# Nanobody edits against a Flavobacteriaceae Arm DNA-binding domain-containing protein

The starting design was a 125-residue nanobody directed at an Arm DNA-binding domain-containing protein from Flavobacteriaceae, possibly a single domain of it. All structures and binding changes described here came from computational prediction, not experiment.

Target: MNKHKIRVLFVIALNRIKKNNQAPIYCRITYNKKRKKFSTGIFINPDDWNSKQQIAKPPNKYKNLNTQLSLISQKINEAFLMLQILPNG

Starting design: EVQLVESGGGLVQPGGSLRLSCAASGVTSGLYSMGWFRQAPGKGREFVATHRDFLGSERTNYADSVKGRFTISRDNAGNSVYLQMNSLRAEDTAVYYCLFMELTFHLNQILLRYWGQGTQVTVSS

A model of the two together, with the target as the first chain:
């Protein structure tokens, strides 16, 4: 049975940059060509964001931020698996 | 918080019909799964039917034991799910439970899972 997969992507909202050059990071969920996004509550200088690699650079400056984003993605993927799997009846 | 309200159970003769409903209030995300499970006395909880909606992509599945007799359907306006049970048999006697799961976008509780209280279905002559 073919299943669509959930895709998690972090995106920077450049149109919402704050005065201190900090832009919010949103989490975008894609499933079957439909999208929904929500705020992570995390902000980044856009010059420090690498969208292809999905990380903030340099990594030693942003270790905590990059860990937070990785955990968010992991939790979303795990929750989506639970939505597709029947309860452990 | 999501509240599940089941209704529609009762006593019916073999070959009869019942319609169960499960209403989920407070659903917001567009990424959810609902299902029906049943438990007969002295047995484990058994899958009956599911309906899921992932951002508009809907899918329905049935246990083999109920295919062709039970139909799950959805009320688009209220996120209510119904189970139409036709050609009922004695072995369908059980407490029927609604299960709801939702992927929320609240980072402190990304997955919600709720069981309903259950509704008794008794098929007896």
């Amino acid at each position: 049975m073919n299943k669509h997969k959930i895709r998690v992507l972090f995106v920077i909202a450049l149109n919402r940059i704050k005065k201190n050059n900090q832009a919010p990071i949103y989490c975008r969920i894609t499933y079957n060509k439909k999208r929904k996004k929500f705020s992570t509550g995390i902000f980044i200088n856009p010059d420090d964001w690498n969208s292809k690699q999905q990380i903030a650079k340099p990594p030693n400056k942003y270790k905590n931020l990059n860990t937070q984003l990785s955990l968010i993605s992991q939790k979303i993927n795990e929750a989506f698996l639970m939505l597709q799997i029947l309860p452990n009846g | 918080e999501v509240q599940l309200v089941e209704s529609g159970g009762g006593l019916v003769q073999p070959g009869g019909s019942l319609r169960l409903s499960c209403a989920a209030s407070g659903v917001t995300s567009g990424l959810y799964s609902m299902g029906w499970f049943r438990q007969a006395p002295g047995k484990g909880r058994e899958f009956v039917a599911t309906h899921r909606d992932f951002l508009g992509s809907e899918r329905t599945n049935y246990a083999d034991s109920v295919k062709g007799r039970f139909t799950i359907s959805r009320d688009n306006a209220g996120n209510s799910v119904y189970l139409q049970m036709n050609s009922l048999r004695a072995e369908d006697t059980a407490v029927y439970y609604c299960l709801f799961m939702e992927l929320t976008f609240h980072l402190n509780q990304i997955l919600l899972r709720y069981w309903g209280q259950g509704t008794q279905v008794t098929v007896s002559s």

Residues are numbered sequentially along each chain, without an antibody numbering scheme. The nanobody's CDR3 lay across a target helix spanning Ile72 to Leu83 and the neighbouring strand residues Ile29 and Phe38. CDR2 met target Tyr31, Asn32, Lys34, Lys36 and the end of that helix. CDR1 hydrogen-bonded through its backbone to target Lys36, and the framework touched target Leu86 and Pro87. This design was the first lead, and all edits were to the binder.

## Trial 1

Isoleucine went in place of Leu31, which packed against target Ile29, and phenylalanine in place of Leu112, which had no stable contact. Predicted binding was essentially unchanged, and neither edit was kept. Ile31 still met target Ile29, as might be expected of a leucine isomer, and Phe112 made no lasting contact.

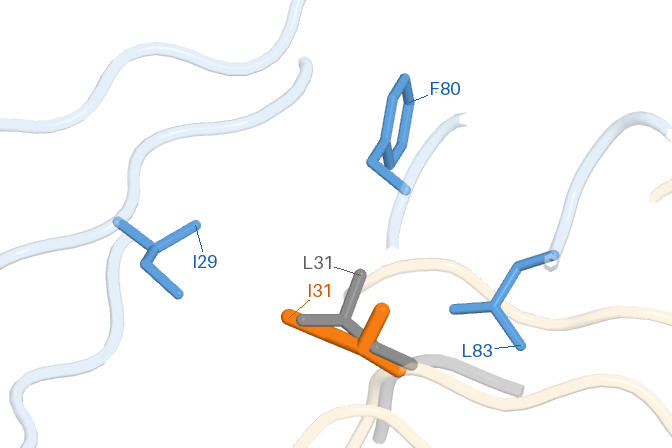
Isoleucine (orange) in place of binder Leu31 (gray), with target Ile29, Phe80 and Leu83 (blue). Each close-up shows one of several predicted models, with close polar atoms joined by dashes; some don't hold up in repeat predictions, and the text doesn't count them.

## Trial 2

This trial put glutamine in place of Ser33, tryptophan in place of Arg59, valine in place of Met101 and tryptophan in place of Ile110. Ser33 had grazed target Leu83, and Arg59 the target's N-terminus; Met101 had packed against target Met82 and Leu83, and Ile110 against target Lys75 and Ile76.

Predicted binding stayed about level, so the lead stood. Gln33 hydrogen-bonded to the target Leu83 backbone, Trp59 met target Met1, and Trp110 additionally reached target Phe38 and Ile72. Losses may have offset these gains: Val101 missed target Met82, and binder Leu103 left target Leu83.

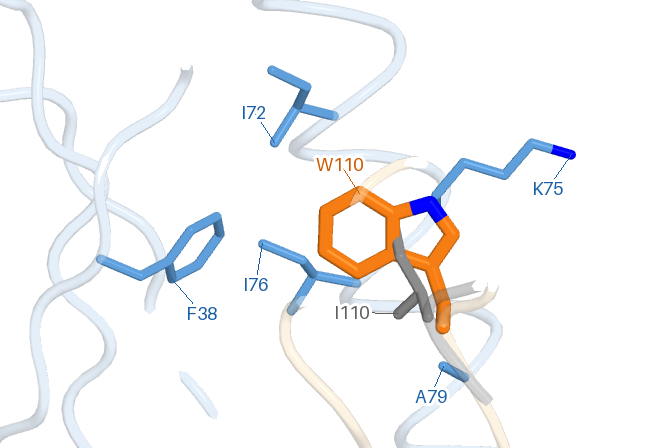
Tryptophan in place of binder Ile110, with target Phe38, Ile72, Lys75 and Ile76.

## Trial 3

Threonine was tried in place of Ser57, which touched target Tyr31 and hydrogen-bonded to Asn32, with isoleucine in place of Phe105, which lay against target Ile29, Lys36 and Phe38.

Predicted binding improved, and this became the current lead. Thr57 preserved the hydroxyl and both interactions. Ile105 packed against target Cys27 and Phe38, and binder Leu31 also reached Phe38. Removing the bulky ring may have let the loops fit the strands more closely, although neither edit was tested alone.

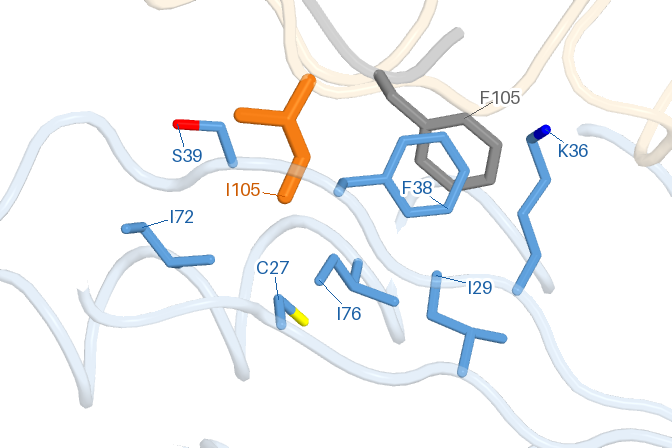
Isoleucine in place of binder Phe105, with target Cys27, Ile29, Lys36 and Phe38.

## Trial 4

The edits were tyrosine in place of Ser33, serine in place of Arg52, and valine in place of both Met101 and Leu103. Ser33 and Arg52 had brushed the region around target Leu83, Met101 had packed against it, and Leu103 had contacted target Ile76, Ala79, Phe80 and Leu83.

Predicted binding was sharply reduced, with no reliable placement of the binder, and the edits were dropped. Valine may have been too short to span the helix from position 103, or tyrosine may have crowded position 33.

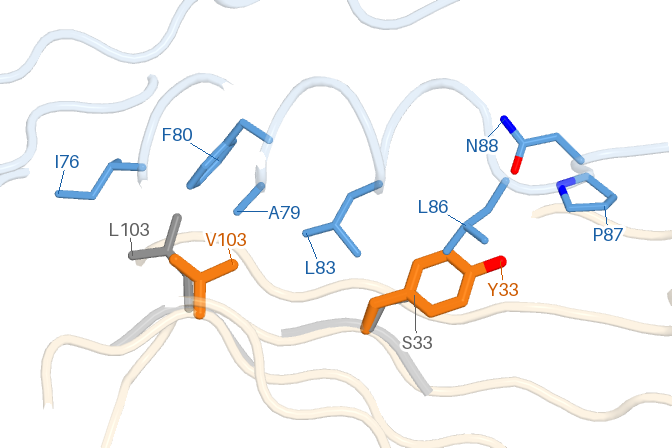
Valine in place of binder Leu103 and tyrosine in place of Ser33, with target Ile76, Ala79, Phe80 and Leu83.

## Trial 5

Tyrosine went in place of Phe54, which sat among target Tyr31, Phe80, Leu83 and Gln84, and glycine in place of Leu103, on the target helix. A large reduction in predicted binding followed, leaving the lead as it was. No trustworthy complex emerged. Glycine removed a central hydrophobic side chain and tyrosine brought a hydroxyl into a largely nonpolar site; either could have been costly.

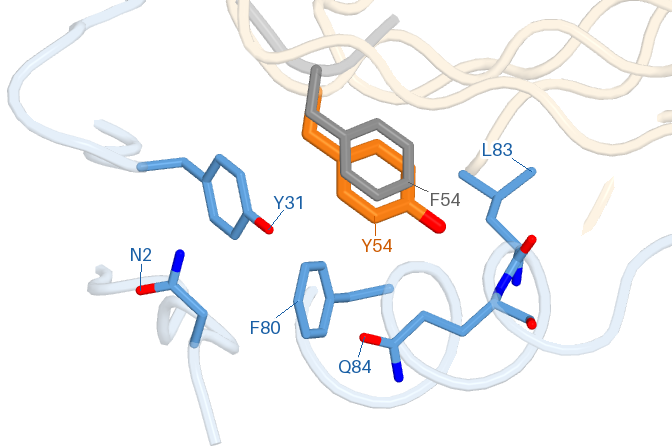
Tyrosine in place of binder Phe54, with target Tyr31, Phe80, Leu83 and Gln84.

## Trial 6

This variant had serine in place of Thr57, isoleucine in place of Glu102, glutamine in place of Ile110 and methionine in place of Leu111. Thr57 had engaged target Tyr31 and Asn32, Glu102 had grazed target Leu83, and Ile110 and Leu111 had together covered target Ile72, Lys75, Ile76, Ala79, Met82 and Leu83.

Predicted binding was greatly reduced, the binder's position was uncertain, and nothing was retained. Polar glutamine and flexible methionine may have suited the helix's hydrophobic face poorly.

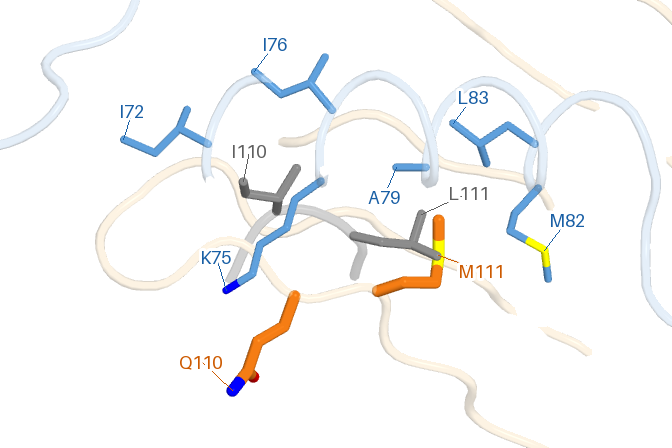
Methionine in place of binder Leu111 and glutamine in place of Ile110, with target Ile72, Ile76, Ala79 and Met82.

## Trial 7

Alanine was introduced in place of Ser29, which touched target Phe38, and serine in place of Leu111, which rested on target Ala79, Met82 and Leu83.

The pair reduced predicted binding and was discarded. Ala29 only brushed target Lys36, and Ser111 had no stable partner. Binder Leu31 lost target Phe38, and Leu103 lost target Ala79 and Phe80. New contacts from binder Leu55 and Leu99 apparently did not make up for the thinner hydrophobic cover.

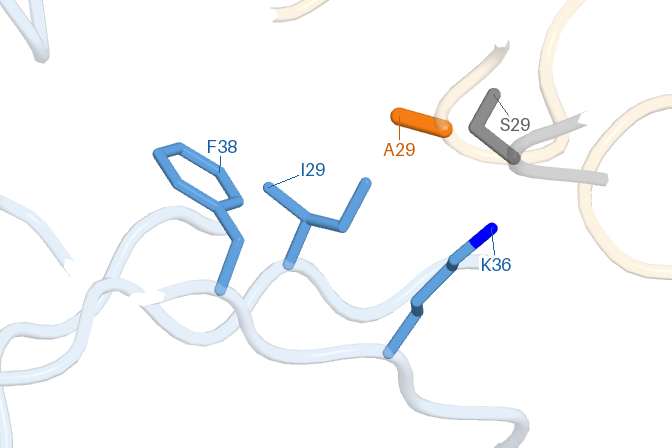
Alanine in place of binder Ser29, with target Ile29, Lys36 and Phe38.

## Trial 8

Valine went in place of Ile110, which contacted target Ile72, Lys75 and Ile76, and phenylalanine in place of Leu112, which had no stable contact.

Predicted binding was improved, and both edits entered the current lead. Val110 kept target Lys75 and Ile76, while Phe112 remained unengaged. Elsewhere, binder Thr104 met target Phe38, the Asn108 backbone hydrogen-bonded to target Lys75, and Arg59 bonded to the target Met1 backbone. The benefit may therefore have been indirect, with the smaller valine letting CDR3 settle.

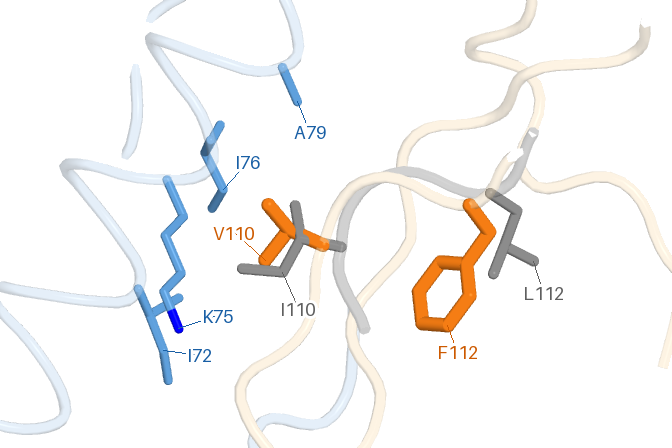
Valine in place of binder Ile110 and phenylalanine in place of Leu112, with target Ile72, Lys75 and Ile76.

## Trial 9

Leucine was tried in place of Thr50, which grazed target Leu86, and lysine in place of Arg52, which packed against target Gln84. Predicted binding showed little change, and the lead was retained. Leu50 only skimmed target Leu83 and Ile85, and Lys52 target Leu83 and Gln84, suggesting that neither position bore much of the interface.

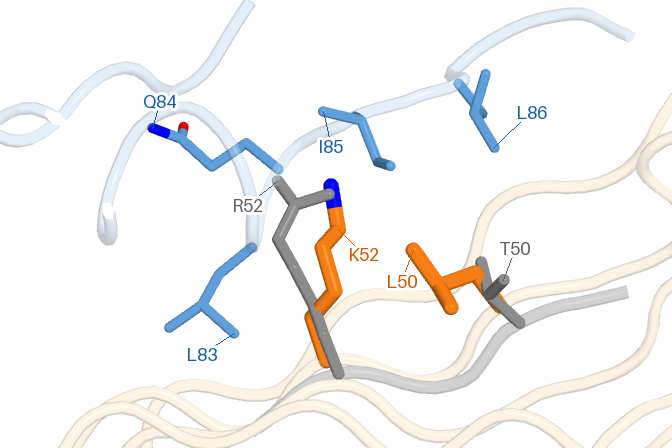
Lysine in place of binder Arg52 and leucine in place of Thr50, with target Leu83, Gln84, Ile85 and Leu86.

## Trial 10

The design received proline in place of Gly30, aspartate in place of Ser33, histidine in place of Phe54 and valine in place of Leu103. Gly30 and Ser33 had lightly touched target Lys36 and Leu83, respectively; Phe54 had filled the site beside target Tyr31, and Leu103 had lain on target Ile76, Ala79 and Leu83.

Predicted binding was heavily reduced, without a dependable pose, and the set was rejected. Possible causes included a stiffened CDR1, polar groups near target Leu83 and a shortened side chain at 103.

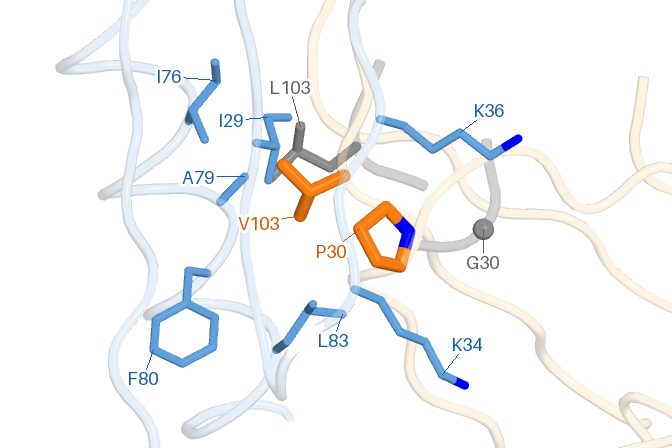
Valine in place of binder Leu103 and proline in place of Gly30, with target Lys36, Ile76, Ala79 and Leu83.

## Trial 11

This trial put isoleucine in place of Thr28, alanine in place of Arg52, leucine in place of Phe54 and glycine in place of Asn108. Thr28 had grazed target Lys36, Arg52 had met target Gln84, Phe54 had contacted target Tyr31, Phe80, Leu83 and Gln84, and the Asn108 backbone had bonded to target Lys75.

The combination improved predicted binding and became the current lead. Leu54 and Gly108 preserved their predecessors' contacts, while Ile28 and Ala52 made little or none. Binder Leu31 reached target Phe80, Arg59 switched its hydrogen bond from target Met1 to Tyr31, and Asn61 bonded to the target Gln84 backbone, although Leu111 lost target Leu83. Smaller side chains at 52 and 54 may together have let CDR2 approach more closely.

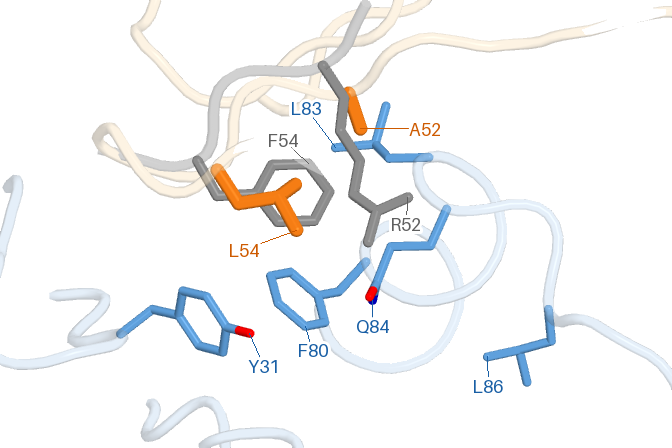
Leucine in place of binder Phe54 and alanine in place of Arg52, with target Tyr31, Phe80, Leu83 and Gln84.

## Trial 12

Leucine went in place of Ser33, which now touched target Leu83 and hydrogen-bonded to its backbone, and arginine in place of Met101, which also packed against Leu83.

Predicted binding was reduced, so neither was adopted. Leu33 kept the packing but could not supply a side-chain hydrogen bond, and Arg101 met target Pro87 instead. Binder Leu55 lost target Arg35 and Lys36, and Arg59 its bond to target Tyr31. Disturbing the fit around target Leu83 probably loosened CDR2 as well.

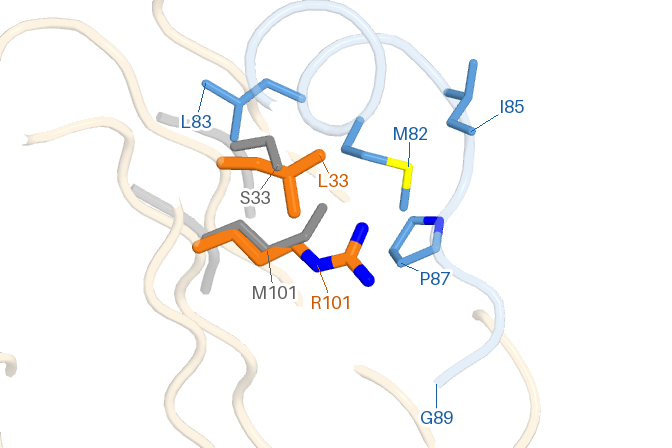
Arginine in place of binder Met101 and leucine in place of Ser33, with target Met82, Leu83 and Pro87.

## Trial 13

The edits were leucine in place of both Ser33 and Ala52, phenylalanine in place of Leu54 and glycine in place of Thr104. Ser33 had bonded to target Leu83, Ala52 had grazed it, Leu54 had occupied the site beside target Tyr31, and Thr104 had touched target Phe38.

With reduced predicted binding, the variant was set aside. Leu33 and Leu52 added packing near target Leu83, Phe54 kept the same partners, and Gly104 scarcely reached target Phe38. The hydrogen bonds from binder positions 33 and 59 disappeared, as did the contact of Leu31 with target Phe80. Extra bulk apparently could not replace those interactions.

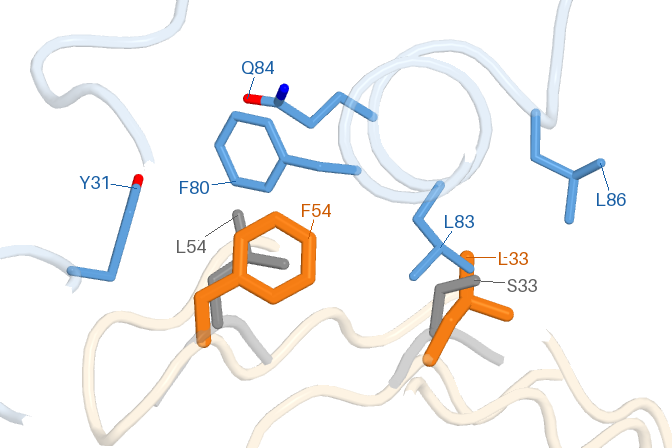
Phenylalanine in place of binder Leu54 and leucine in place of Ser33, with target Tyr31, Phe80, Leu83 and Gln84.

## Trial 14

Glutamine was tried in place of Ser29, tryptophan in place of Ser33, asparagine in place of Ile105 and methionine in place of Leu111. The old residues had contacted, respectively, target Phe38; Leu83; Cys27 and Phe38; and Ala79 and Met82.

Predicted binding was severely reduced, no convincing complex formed, and the lead stood. Tryptophan may have overfilled its site, or asparagine may have been too polar beside target Phe38.

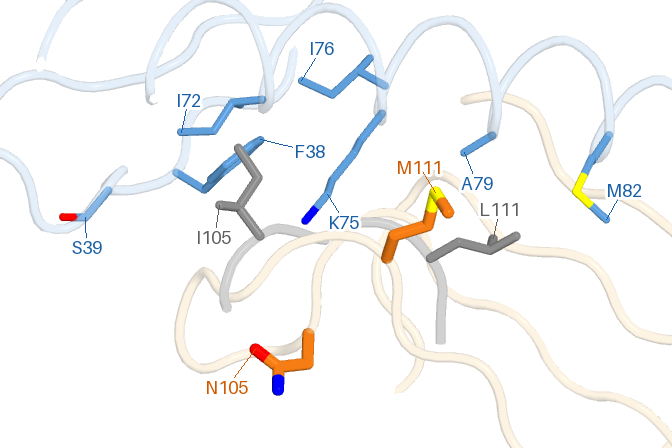
Methionine in place of binder Leu111 and asparagine in place of Ile105, with target Phe38, Ala79 and Met82.

## Trial 15

Isoleucine went in place of Ser29, beside target Phe38, and asparagine in place of Leu31, which bridged target Ile29, Phe38 and Phe80. These edits greatly reduced predicted binding, left the pose unresolved and were dropped. An amide would plausibly be ill suited to that hydrophobic cluster, though added bulk at 29 could also have contributed.

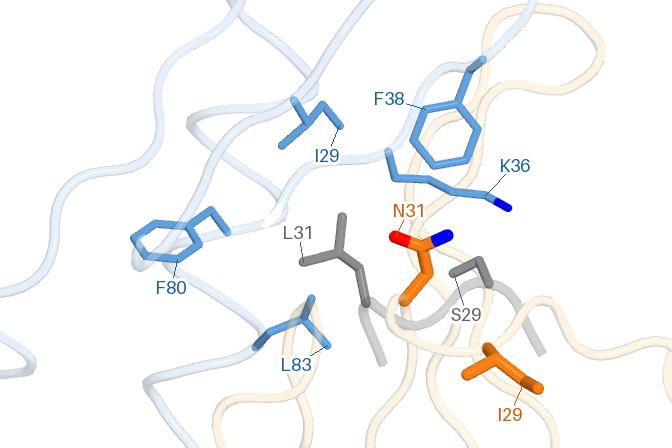
Asparagine in place of binder Leu31 and isoleucine in place of Ser29, with target Ile29, Phe38 and Phe80.

## Trial 16

This variant carried glycine in place of Tyr32, which grazed target Leu83, and methionine in place of Ile105, which packed against target Cys27 and Phe38.

Predicted binding was reduced, and the current lead remained. Gly32 still brushed target Leu83, while Met105 kept target Phe38 but traded Cys27 for Thr40 and Ile72. The contacts did not clearly explain the loss; glycine may have made CDR1 too flexible.

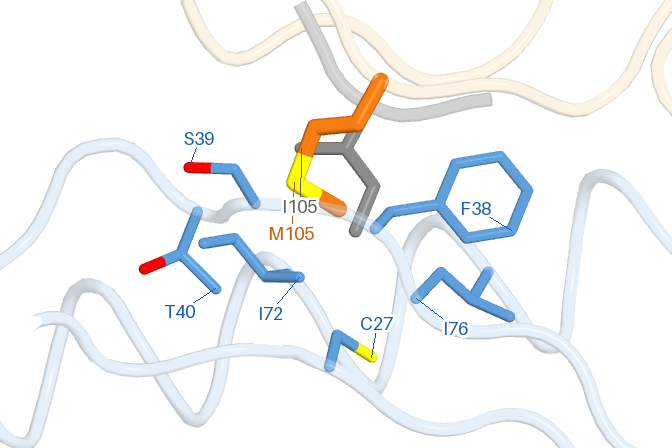
Methionine in place of binder Ile105, with target Cys27, Phe38, Thr40 and Ile72.

## Trial 17

The design received leucine in place of Ser29, lysine in place of Leu55, isoleucine in place of Leu103 and valine in place of Leu111. Ser29 had touched target Phe38; Leu55, target Lys34, Arg35 and Lys36; and Leu103 and Leu111, the target helix.

Predicted binding was strongly reduced, and the edits were not kept. The binder shifted: Leu29 moved to target Ile29, Lys34 and Arg35, and Leu31 lost target Ile29 and Phe38. Ile103 retained its helix contacts, but Lys55 and Val111 had no stable partners. Lysine was probably repelled by the basic strand, and valine may have lacked reach.

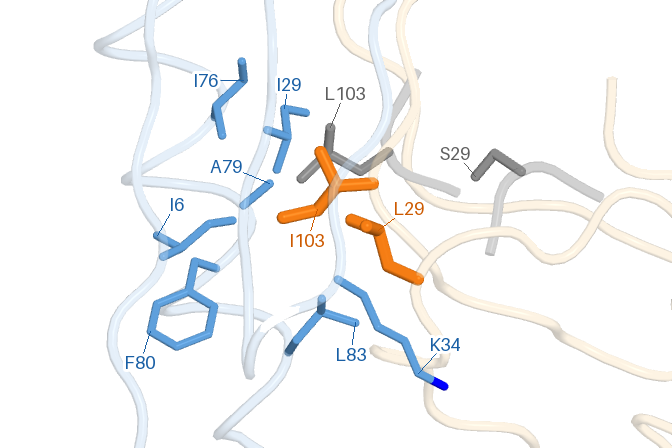
Isoleucine in place of binder Leu103 and leucine in place of Ser29, with target Ile29, Lys34, Ile76 and Phe80.

## Trial 18

Phenylalanine went in place of Leu31, proline in place of Ser33, isoleucine in place of Leu54 and arginine in place of Val110. Leu31 had contacted target Ile29, Phe38 and Phe80; Ser33, target Leu83; Leu54, the site beside target Tyr31; and Val110, target Lys75 and Ile76.

The result was a large reduction in predicted binding, with no credible pose, and the lead was kept. Proline removed a hydrogen-bond donor and arginine brought positive charge beside target Lys75, but the cause could not be isolated.

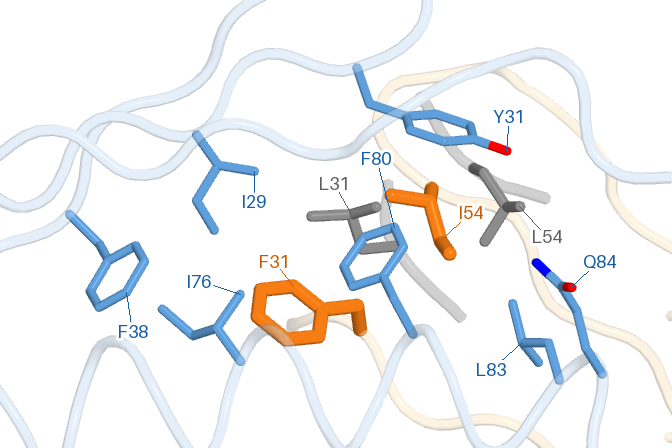
Isoleucine in place of binder Leu54 and phenylalanine in place of Leu31, with target Ile29, Tyr31, Phe38 and Phe80.

## The final design and what the target favored

The best design came from trial 11 and carried Ile28, Ala52, Leu54, Thr57, Ile105, Gly108, Val110 and Phe112. Its predicted binding was greatly improved over the start, and its interface was modelled with confidence.

Final design: EVQLVESGGGLVQPGGSLRLSCAASGVISGLYSMGWFRQAPGKGREFVATHADLLGTERTNYADSVKGRFTISRDNAGNSVYLQMNSLRAEDTAVYYCLFMELTIHLGQVLFRYWGQGTQVTVSS

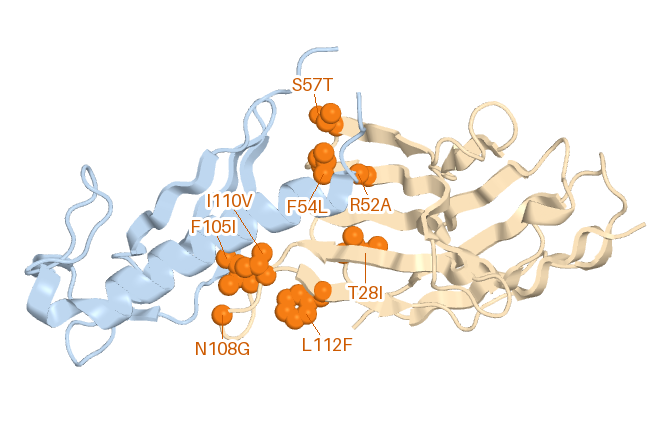
The final complex, with the target in pale blue, the binder in pale orange and side chains differing from the start as orange spheres.

The predictions favored moderately sized aliphatic side chains over the target's hydrophobic strand and helix surface. Binder Leu31 and Ile105 covered target Cys27, Ile29, Phe38 and Phe80, while Leu54 fitted between target Tyr31 and the helix. Met101, Leu103, Val110 and Leu111 followed that helix from target Lys75 to Leu83, and uncharged Leu55 lay along the basic strand. Hydrogen bonds bordered this core, from binder Ser33, Thr57, Arg59, Asn61 and the Gly108 backbone to target Leu83, Asn32, Tyr31, Gln84 and Lys75, respectively.

Because edits came in groups, individual preferences remained inferences. The predictions leaned toward small residues at binder positions 29 and 52, a hydrogen-bond donor such as serine at 33, and leucine at 103 and 111. They disfavored designs with polar side chains at 31, 54, 105 or 110, shortened ones at 103 or 111, or positive charge facing the target's lysines.